Designing a minibinder against a Chitinilyticum glutaredoxin family protein

This site posed a problem of mixed chemistry. Tyrosine rings and a leucine offered surface to bury, but they lay among glutamates, histidines and polar backbone groups, which are costly to shield from water without supplying new partners. The target was a glutaredoxin family protein from Chitinilyticum, possibly a single domain of it, and the binder was a helical protein of 94 residues. All structures and binding effects described here were predicted by computation, and none was measured.

Target sequence: MTDACRPLLRVYGHAYCSLCKEMLAALRQWPEPLQVEWVDIEGHNDLESRFGELVPVLCGEDGVTICHYHLDSLALDAYLADFR

Starting binder sequence: NNFYNALFAEIAGKLREMQEELAAMKRAVEASEKISPEQKRAFLARISALNEEIEILLAQGAGTEEEVEEALLEEKHIAKQIRRLGRRLREAAQ

Folding the sequences together gives this model.
């Protein structure tokens, strides 16, 4: 299967962020394999402006926000359904 | 080690003070007639998220030397975020 069947997800957050660690841990335990990239927003003014008060933020590969603060399993499942 | 236990106790004290600040902010948000229902929801969600980060740190306890040093850095970051939130709440309630 090609990588086009699994979207690249991104988690935006910063170091020393307990909720960020918990969201990443929840993603690692997702029932199907996920491609997840960690993005540290510290020092990037545009990312801090967009996400700083919302971290951690989970986004799809097209930049759509799926959820923030906590993993929303229904929102992620709905997003992933578009890639069947 | 007595040093890291004492350091974590100091961190925990500051974290509990911040929980009191967040509780006061929550009451102010709930009582405000100048903040829209949508703004209230956003403020309350942010307050809840910050309090949850504090609860995770308090539940960990002192732990290892590295864990205490990380908790110090996270405590400082949370304090900064609470100050920013307080400023935004005061501005929104004007």

The binder met the target through its second and third helices. Each trial made one or more replacements in the working design, the best up to that point, and was compared with it.

Trial 1 made p.Arg46Leu in the second helix, where the arginine lay against target Glu53 and Tyr69. The replacement was computed to be strongly unfavorable, and no reliable binding arrangement emerged. Leucine is shorter and uncharged, so it probably could not match arginine's combination of reach along a ring and attraction to a carboxylate.

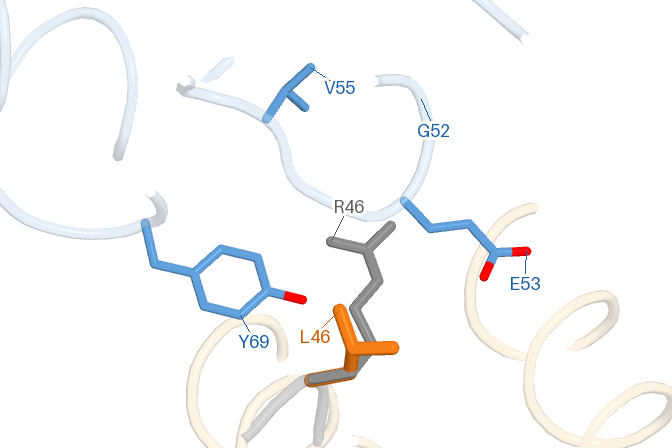
The p.Arg46Leu variant is overlaid on the earlier pose near target Glu53 and Tyr69, with the old side chain gray, the new one orange and target residues blue. Only one of the repeated predictions is pictured each time, with dashes for its possible hydrogen bonds; only those that persist from model to model count as bonds in the text.

Trial 2 combined p.Ala49Trp + p.Glu52Leu, also in the second helix. Binder Ala49 touched target Tyr69, while binder Glu52 contacted target Leu19 and hydrogen-bonded to His70, despite the like charge of nearby Glu22. The variant was a far poorer predicted binder and could not be placed with confidence. Tryptophan may have been too bulky, and leucine could not make the hydrogen bond, but their effects were not separated.

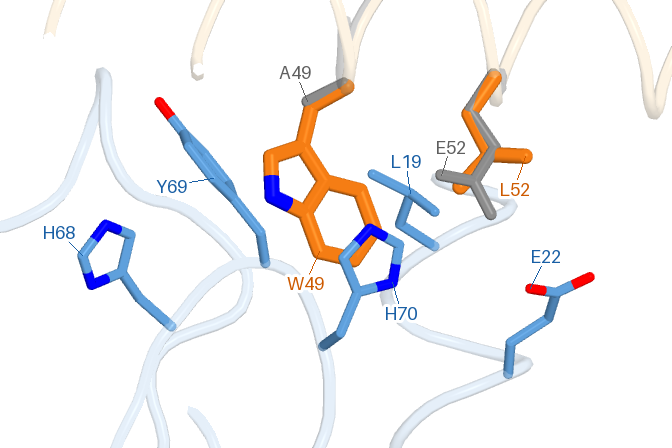
Target Leu19, Tyr69 and His70 are shown with p.Ala49Trp + p.Glu52Leu, overlaid on the earlier pose.

Trial 3 tested p.Arg46Ile + p.Glu52Ser, changing the binder residues that met target Glu53 and Tyr69, and Leu19 and His70, respectively. The pair was predicted to destabilize the complex severely, leaving its geometry uncertain. Serine can hydrogen-bond but may have been too short, and position 46 had again lost its charge.

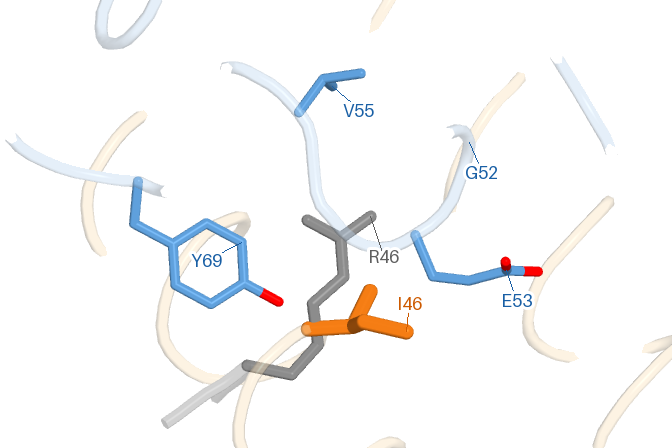
The p.Arg46Ile replacement is shown with target Gly52, Glu53, Val55 and Tyr69.

Trial 4 paired p.Ala45Ile + p.Glu52Leu. Binder Ala45, in the second helix, only grazed target Tyr69, and Glu52 held its bond to target His70. The result was computed to be highly unfavorable, with no dependable pose. Every loss of binder Glu52 had now gone badly, suggesting that its bond mattered, although another replacement had always accompanied it.

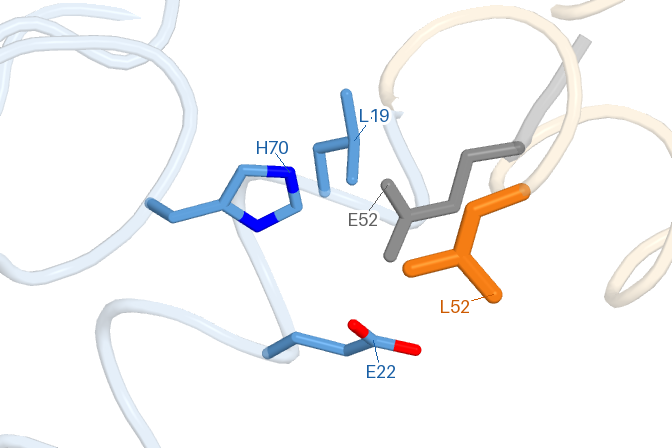
The p.Glu52Leu replacement is shown beside target Leu19, Glu22 and His70.

Trial 5 introduced p.Glu53Leu + p.Glu74Ser. Binder Glu53, in the second helix, rested on target Leu19. Binder Glu74, in the third, covered target Tyr16, Cys17 and Ser18 and hydrogen-bonded to Ser18, including its backbone. This was a much poorer predicted binder, with no well-defined placement. Removing two carboxylates probably left this polar patch short of partners.

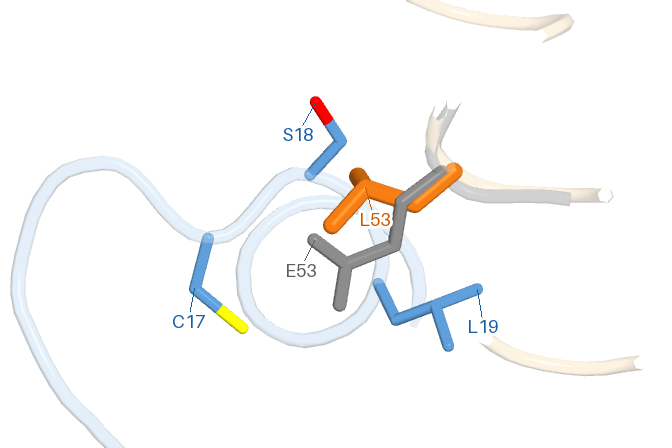
The p.Glu53Leu replacement is overlaid on the earlier pose beside target Cys17, Ser18 and Leu19.

Trial 6 made p.Ser48Asp + p.Glu74Phe. Binder Ser48, in the second helix, had no lasting target contact, whereas Glu74 was bonded to target Ser18. The pair was predicted to stabilize the complex and entered the working design. Asp48 still had no steady partner, and Phe74 lay against target Tyr16. Binder Glu53 gained contact with target Cys17 and hydrogen bonding to Ser18, binder Arg46 formed a salt bridge with target Glu53, and binder Glu70 drew back from Tyr16. Perhaps removing one carboxylate let another settle beside Ser18, though neither replacement was tested alone.

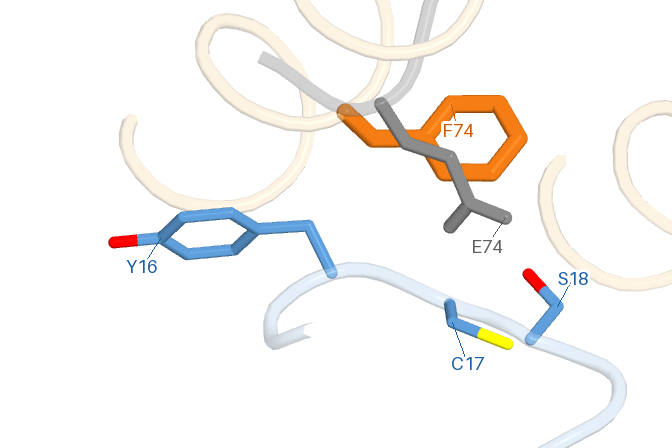
The p.Glu74Phe replacement is shown with target Tyr16, Cys17 and Ser18.

Trial 7 applied p.Glu53Leu by itself. Binder Glu53 now touched target Cys17, Ser18 and Leu19 and hydrogen-bonded to the Ser18 backbone. The change was computed to be very unfavorable, and the model found no convincing pose. Backbone NH groups near the start of a helix often lack partners and suit a carboxylate, so leucine probably removed an anchor.

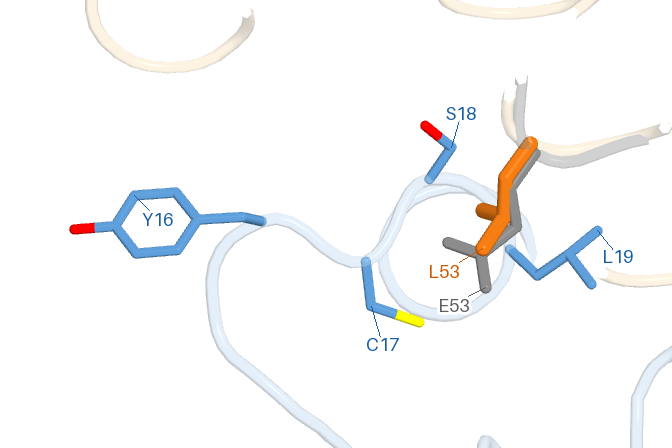
Target Tyr16 through Leu19 are drawn with p.Glu53Leu, overlaid on the earlier pose.

Trial 8 combined p.Ala49Gly + p.Glu70Ala + p.Arg88Tyr. Binder Ala49 met target Tyr69. In the third helix, Glu70 brushed target Tyr16 and Lys21, and Arg88 formed a salt bridge with target Glu53. A far poorer predicted binder resulted, with an unresolved position on the target. Either glycine's weakening of the helix or the lost charges could have been responsible.

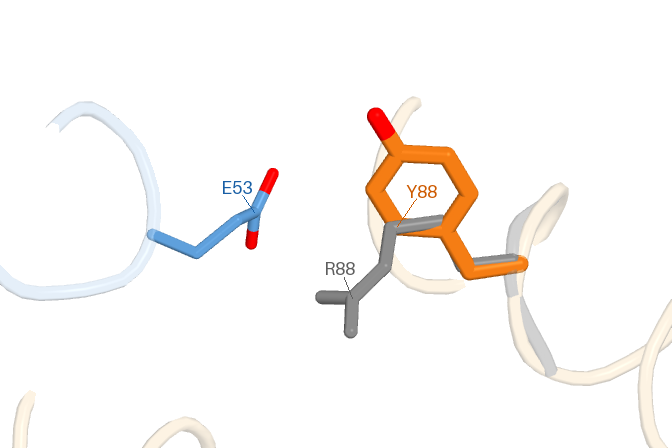
The p.Arg88Tyr replacement is overlaid on the earlier pose next to target Glu53.

Trial 9 made p.Ala45Glu + p.Ala49Val + p.Phe74Gln. Binder Ala45 skimmed target Tyr69, Ala49 rested against it, and Phe74 touched target Tyr16. The combination was computed to be favorable, and all three replacements were carried forward. Glu45 now packed against Tyr69, Val49 reached both target Leu19 and Tyr69, and Gln74 kept the Tyr16 contact while hydrogen-bonding to target Ser18. The backbone of binder Glu53 lost its own bond to Ser18. Fuller packing and a neutral polar partner for the serine plausibly helped, but the credit could not be divided.

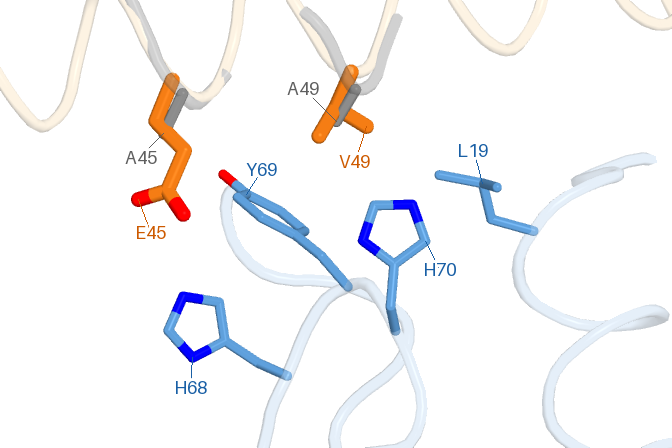
The p.Ala45Glu + p.Ala49Val replacements are shown with target Leu19, His68, Tyr69 and His70.

Trial 10 tested p.Arg46Gln + p.Glu52Arg + p.Arg84Tyr. Binder Arg46 contacted target Glu53, Glu52 bonded to target His70, and Arg84, in the third helix, formed a salt bridge with target Glu48. Together they were predicted to destabilize the complex greatly, and no trustworthy arrangement remained. Any attraction between the new Arg52 and target Glu22 apparently did not offset the lost interactions.

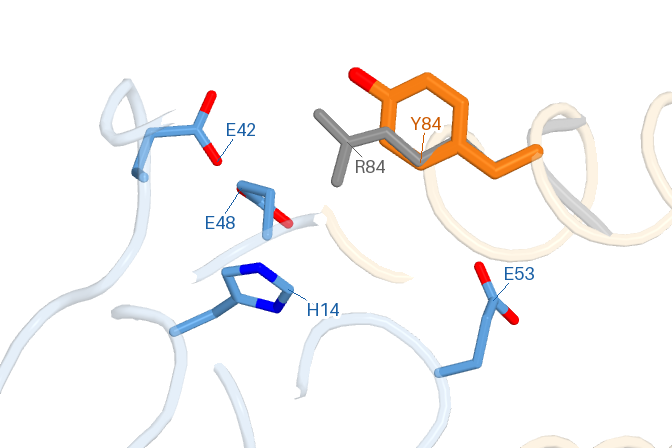
The p.Arg84Tyr replacement is overlaid on the earlier pose among target His14, Glu42, Glu48 and Glu53.

Trial 11 introduced p.Ile56Arg + p.Lys80Ile + p.Gln81Asn. Binder Ile56, in the second helix, lay on target Ser18. In the third, Lys80 formed a salt bridge with target Glu42, and Gln81 made glancing contact with target His14 and Gly52. The variant was a much poorer predicted binder whose pose was uncertain. Crowding near Ser18 and loss of the salt bridge were both possible causes.

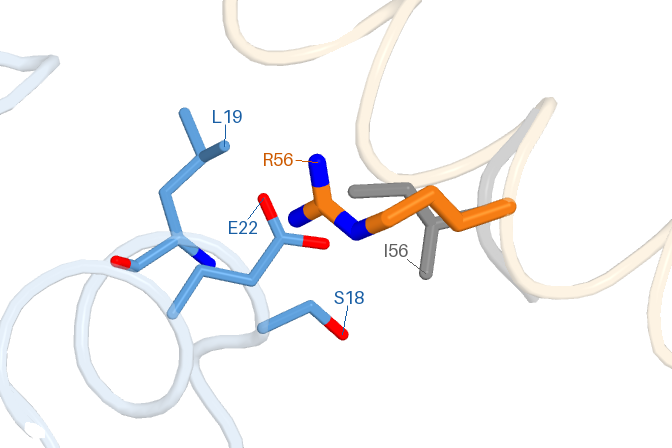
The p.Ile56Arg replacement is overlaid on the earlier pose near target Ser18, Leu19 and Glu22.

Trial 12 paired p.His77Gly + p.Leu85Val in the third helix. Binder His77 packed against target His14 and Tyr16, while Leu85 only just reached target Glu53. The pair was computed to be unfavorable. Gly77 scarcely met Tyr16, Val85 had no steady contact, and binder Glu52 lost its packing against target His70. Removing the ring probably left a gap, and glycine may also have loosened the helix.

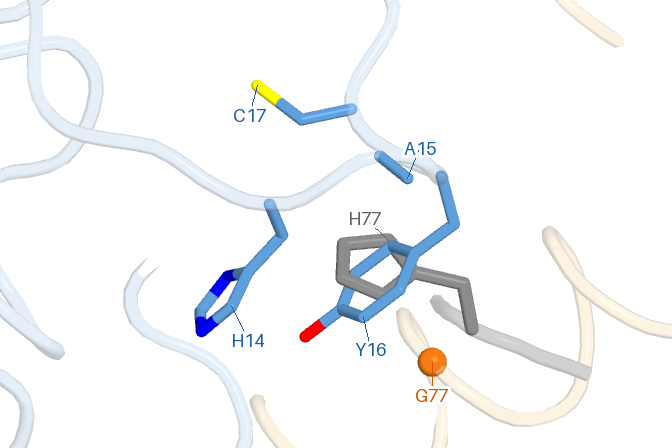
The p.His77Gly replacement is shown with target His14, Ala15, Tyr16 and Cys17.

Trial 13 made p.Glu70His + p.Leu73Val, again in the third helix. Binder Glu70 by then formed a salt bridge with target Lys21, and Leu73 lay against target Tyr16. The replacements were predicted to destabilize the complex sharply, with no credible pose. Histidine could not supply the negative charge, and valine has less reach and suits helices less well than leucine, so either may have contributed.

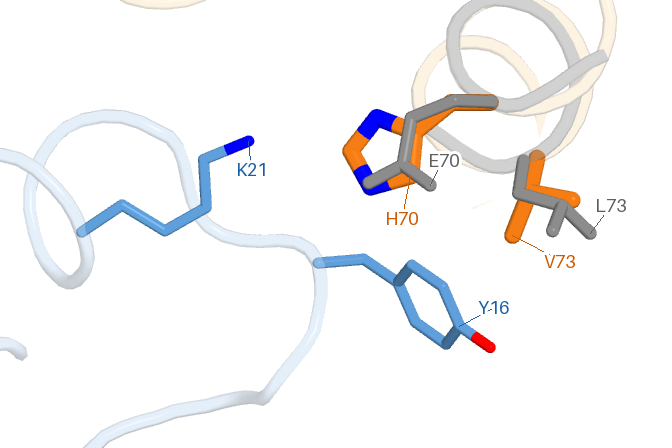
The p.Glu70His + p.Leu73Val replacements are shown beside target Tyr16 and Lys21.

Trial 14 tested p.Leu73Phe alone, at the same contact with target Tyr16. It gave a far poorer predicted binder. Phe73 still packed against the tyrosine, so the contacts did not explain the loss. Leucine's shape may simply have fitted better than a rigid ring.

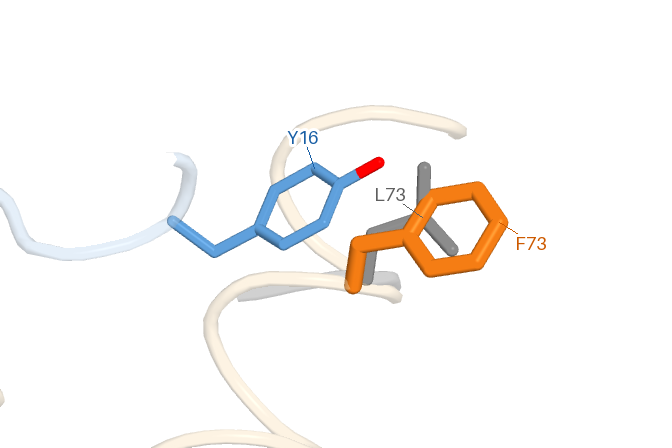
The p.Leu73Phe replacement is shown against target Tyr16.

Trial 15 made p.Glu45Tyr, where the binder's glutamate rested on target Tyr69. This was computed to be strongly unfavorable, and the binder had no assured placement. Since alanine and glutamate had both been accommodated here, the ring's bulk was a plausible cause.

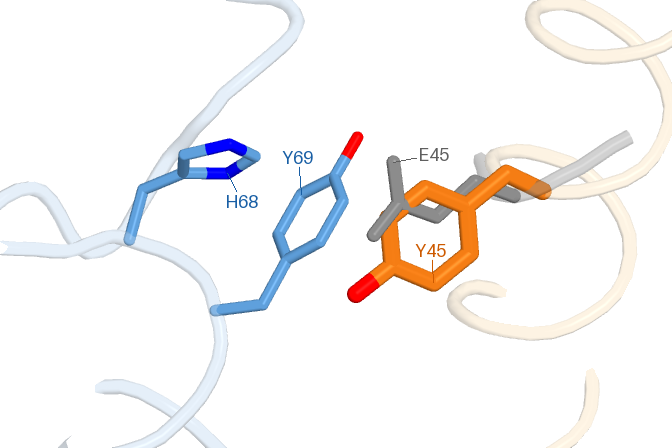
The p.Glu45Tyr replacement is shown beside target His68 and Tyr69.

Trial 16 combined p.Glu53Val + p.Leu85Gly. Binder Glu53 touched target Cys17, Ser18 and Leu19 and bonded to the backbone of the latter two, while Leu85 grazed target Glu53. The variant was a poorer predicted binder. It adopted a different pose, with Val53 against target Leu24 and Trp38 and Gly85 making no steady contact. The shift fitted the idea that the carboxylate held the binder in place, although the glycine could have contributed.

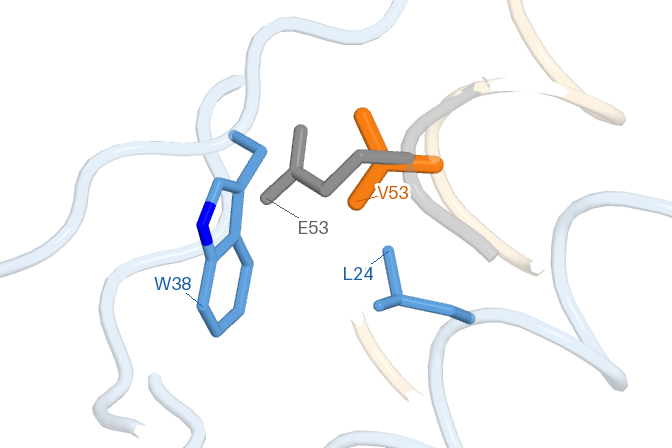
The p.Glu53Val replacement is shown with target Leu24 and Trp38, with the earlier binder overlaid on the variant's pose.

Trial 17 made p.Glu69Arg at a third-helix position with no lasting target contact. The replacement was predicted to stabilize the complex and was kept. Arg69 had no steady target partner either, though binder His77 gained contact with target Cys17. The contacts offered little explanation, but easing repulsion within a glutamate-rich stretch of the binder may have helped.

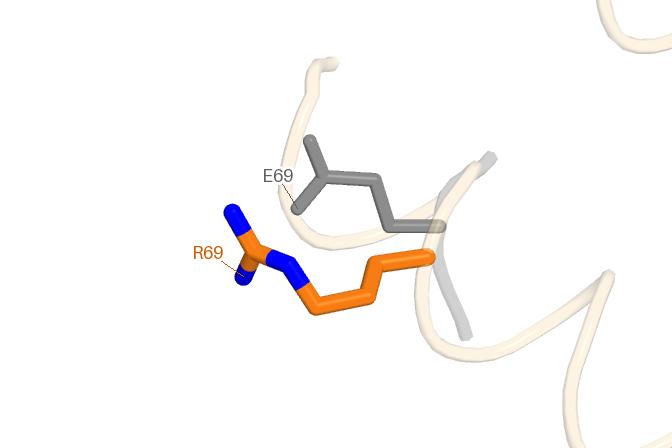
The p.Glu69Arg replacement is shown, with no target residue near enough to be drawn.

The best design overall carried p.Ala45Glu + p.Ser48Asp + p.Ala49Val + p.Glu69Arg + p.Glu74Gln relative to the start. It was a far better predicted binder than the starting design, with a confidently modelled interface.

Final binder sequence: NNFYNALFAEIAGKLREMQEELAAMKRAVEASEKISPEQKRAFLERIDVLNEEIEILLAQGAGTEEEVREALLQEKHIAKQIRRLGRRLREAAQ

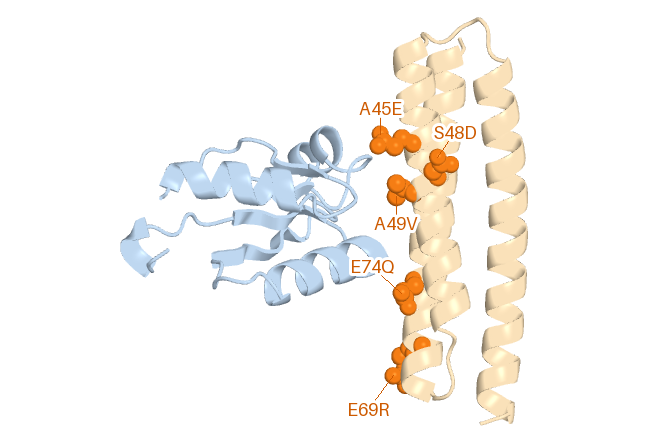
The whole final complex is shown with the target pale blue, the binder pale orange and side chains that differ from the start as orange spheres.

For this target, the predictions favored a binder with Glu53 reaching the backbone of target Ser18 and Leu19, Arg46 spanning target Glu53 and Tyr69, and Leu73 against target Tyr16. Each of these three was supported by a single replacement. They also favored moderate bulk around target Tyr69 and Leu19, supplied by binder Glu45 and Val49, and a neutral hydrogen-bonding Gln74 beside target Ser18.

With evidence only from combined replacements, they favored keeping binder Glu52 for target His70, Ile56 against target Ser18, and His77 across target His14, Tyr16 and Cys17. The same held for the basic residues Lys80, Arg84 and Arg88 facing target Glu42, Glu48 and Glu53. Away from direct contact, arginine was preferred to glutamate at binder position 69. The predictions argued against nonpolar replacements for the charged anchors at binder positions 46 and 53, aromatic rings at 45 and 73, and probably tryptophan at 49 and glycine within the contacting helices.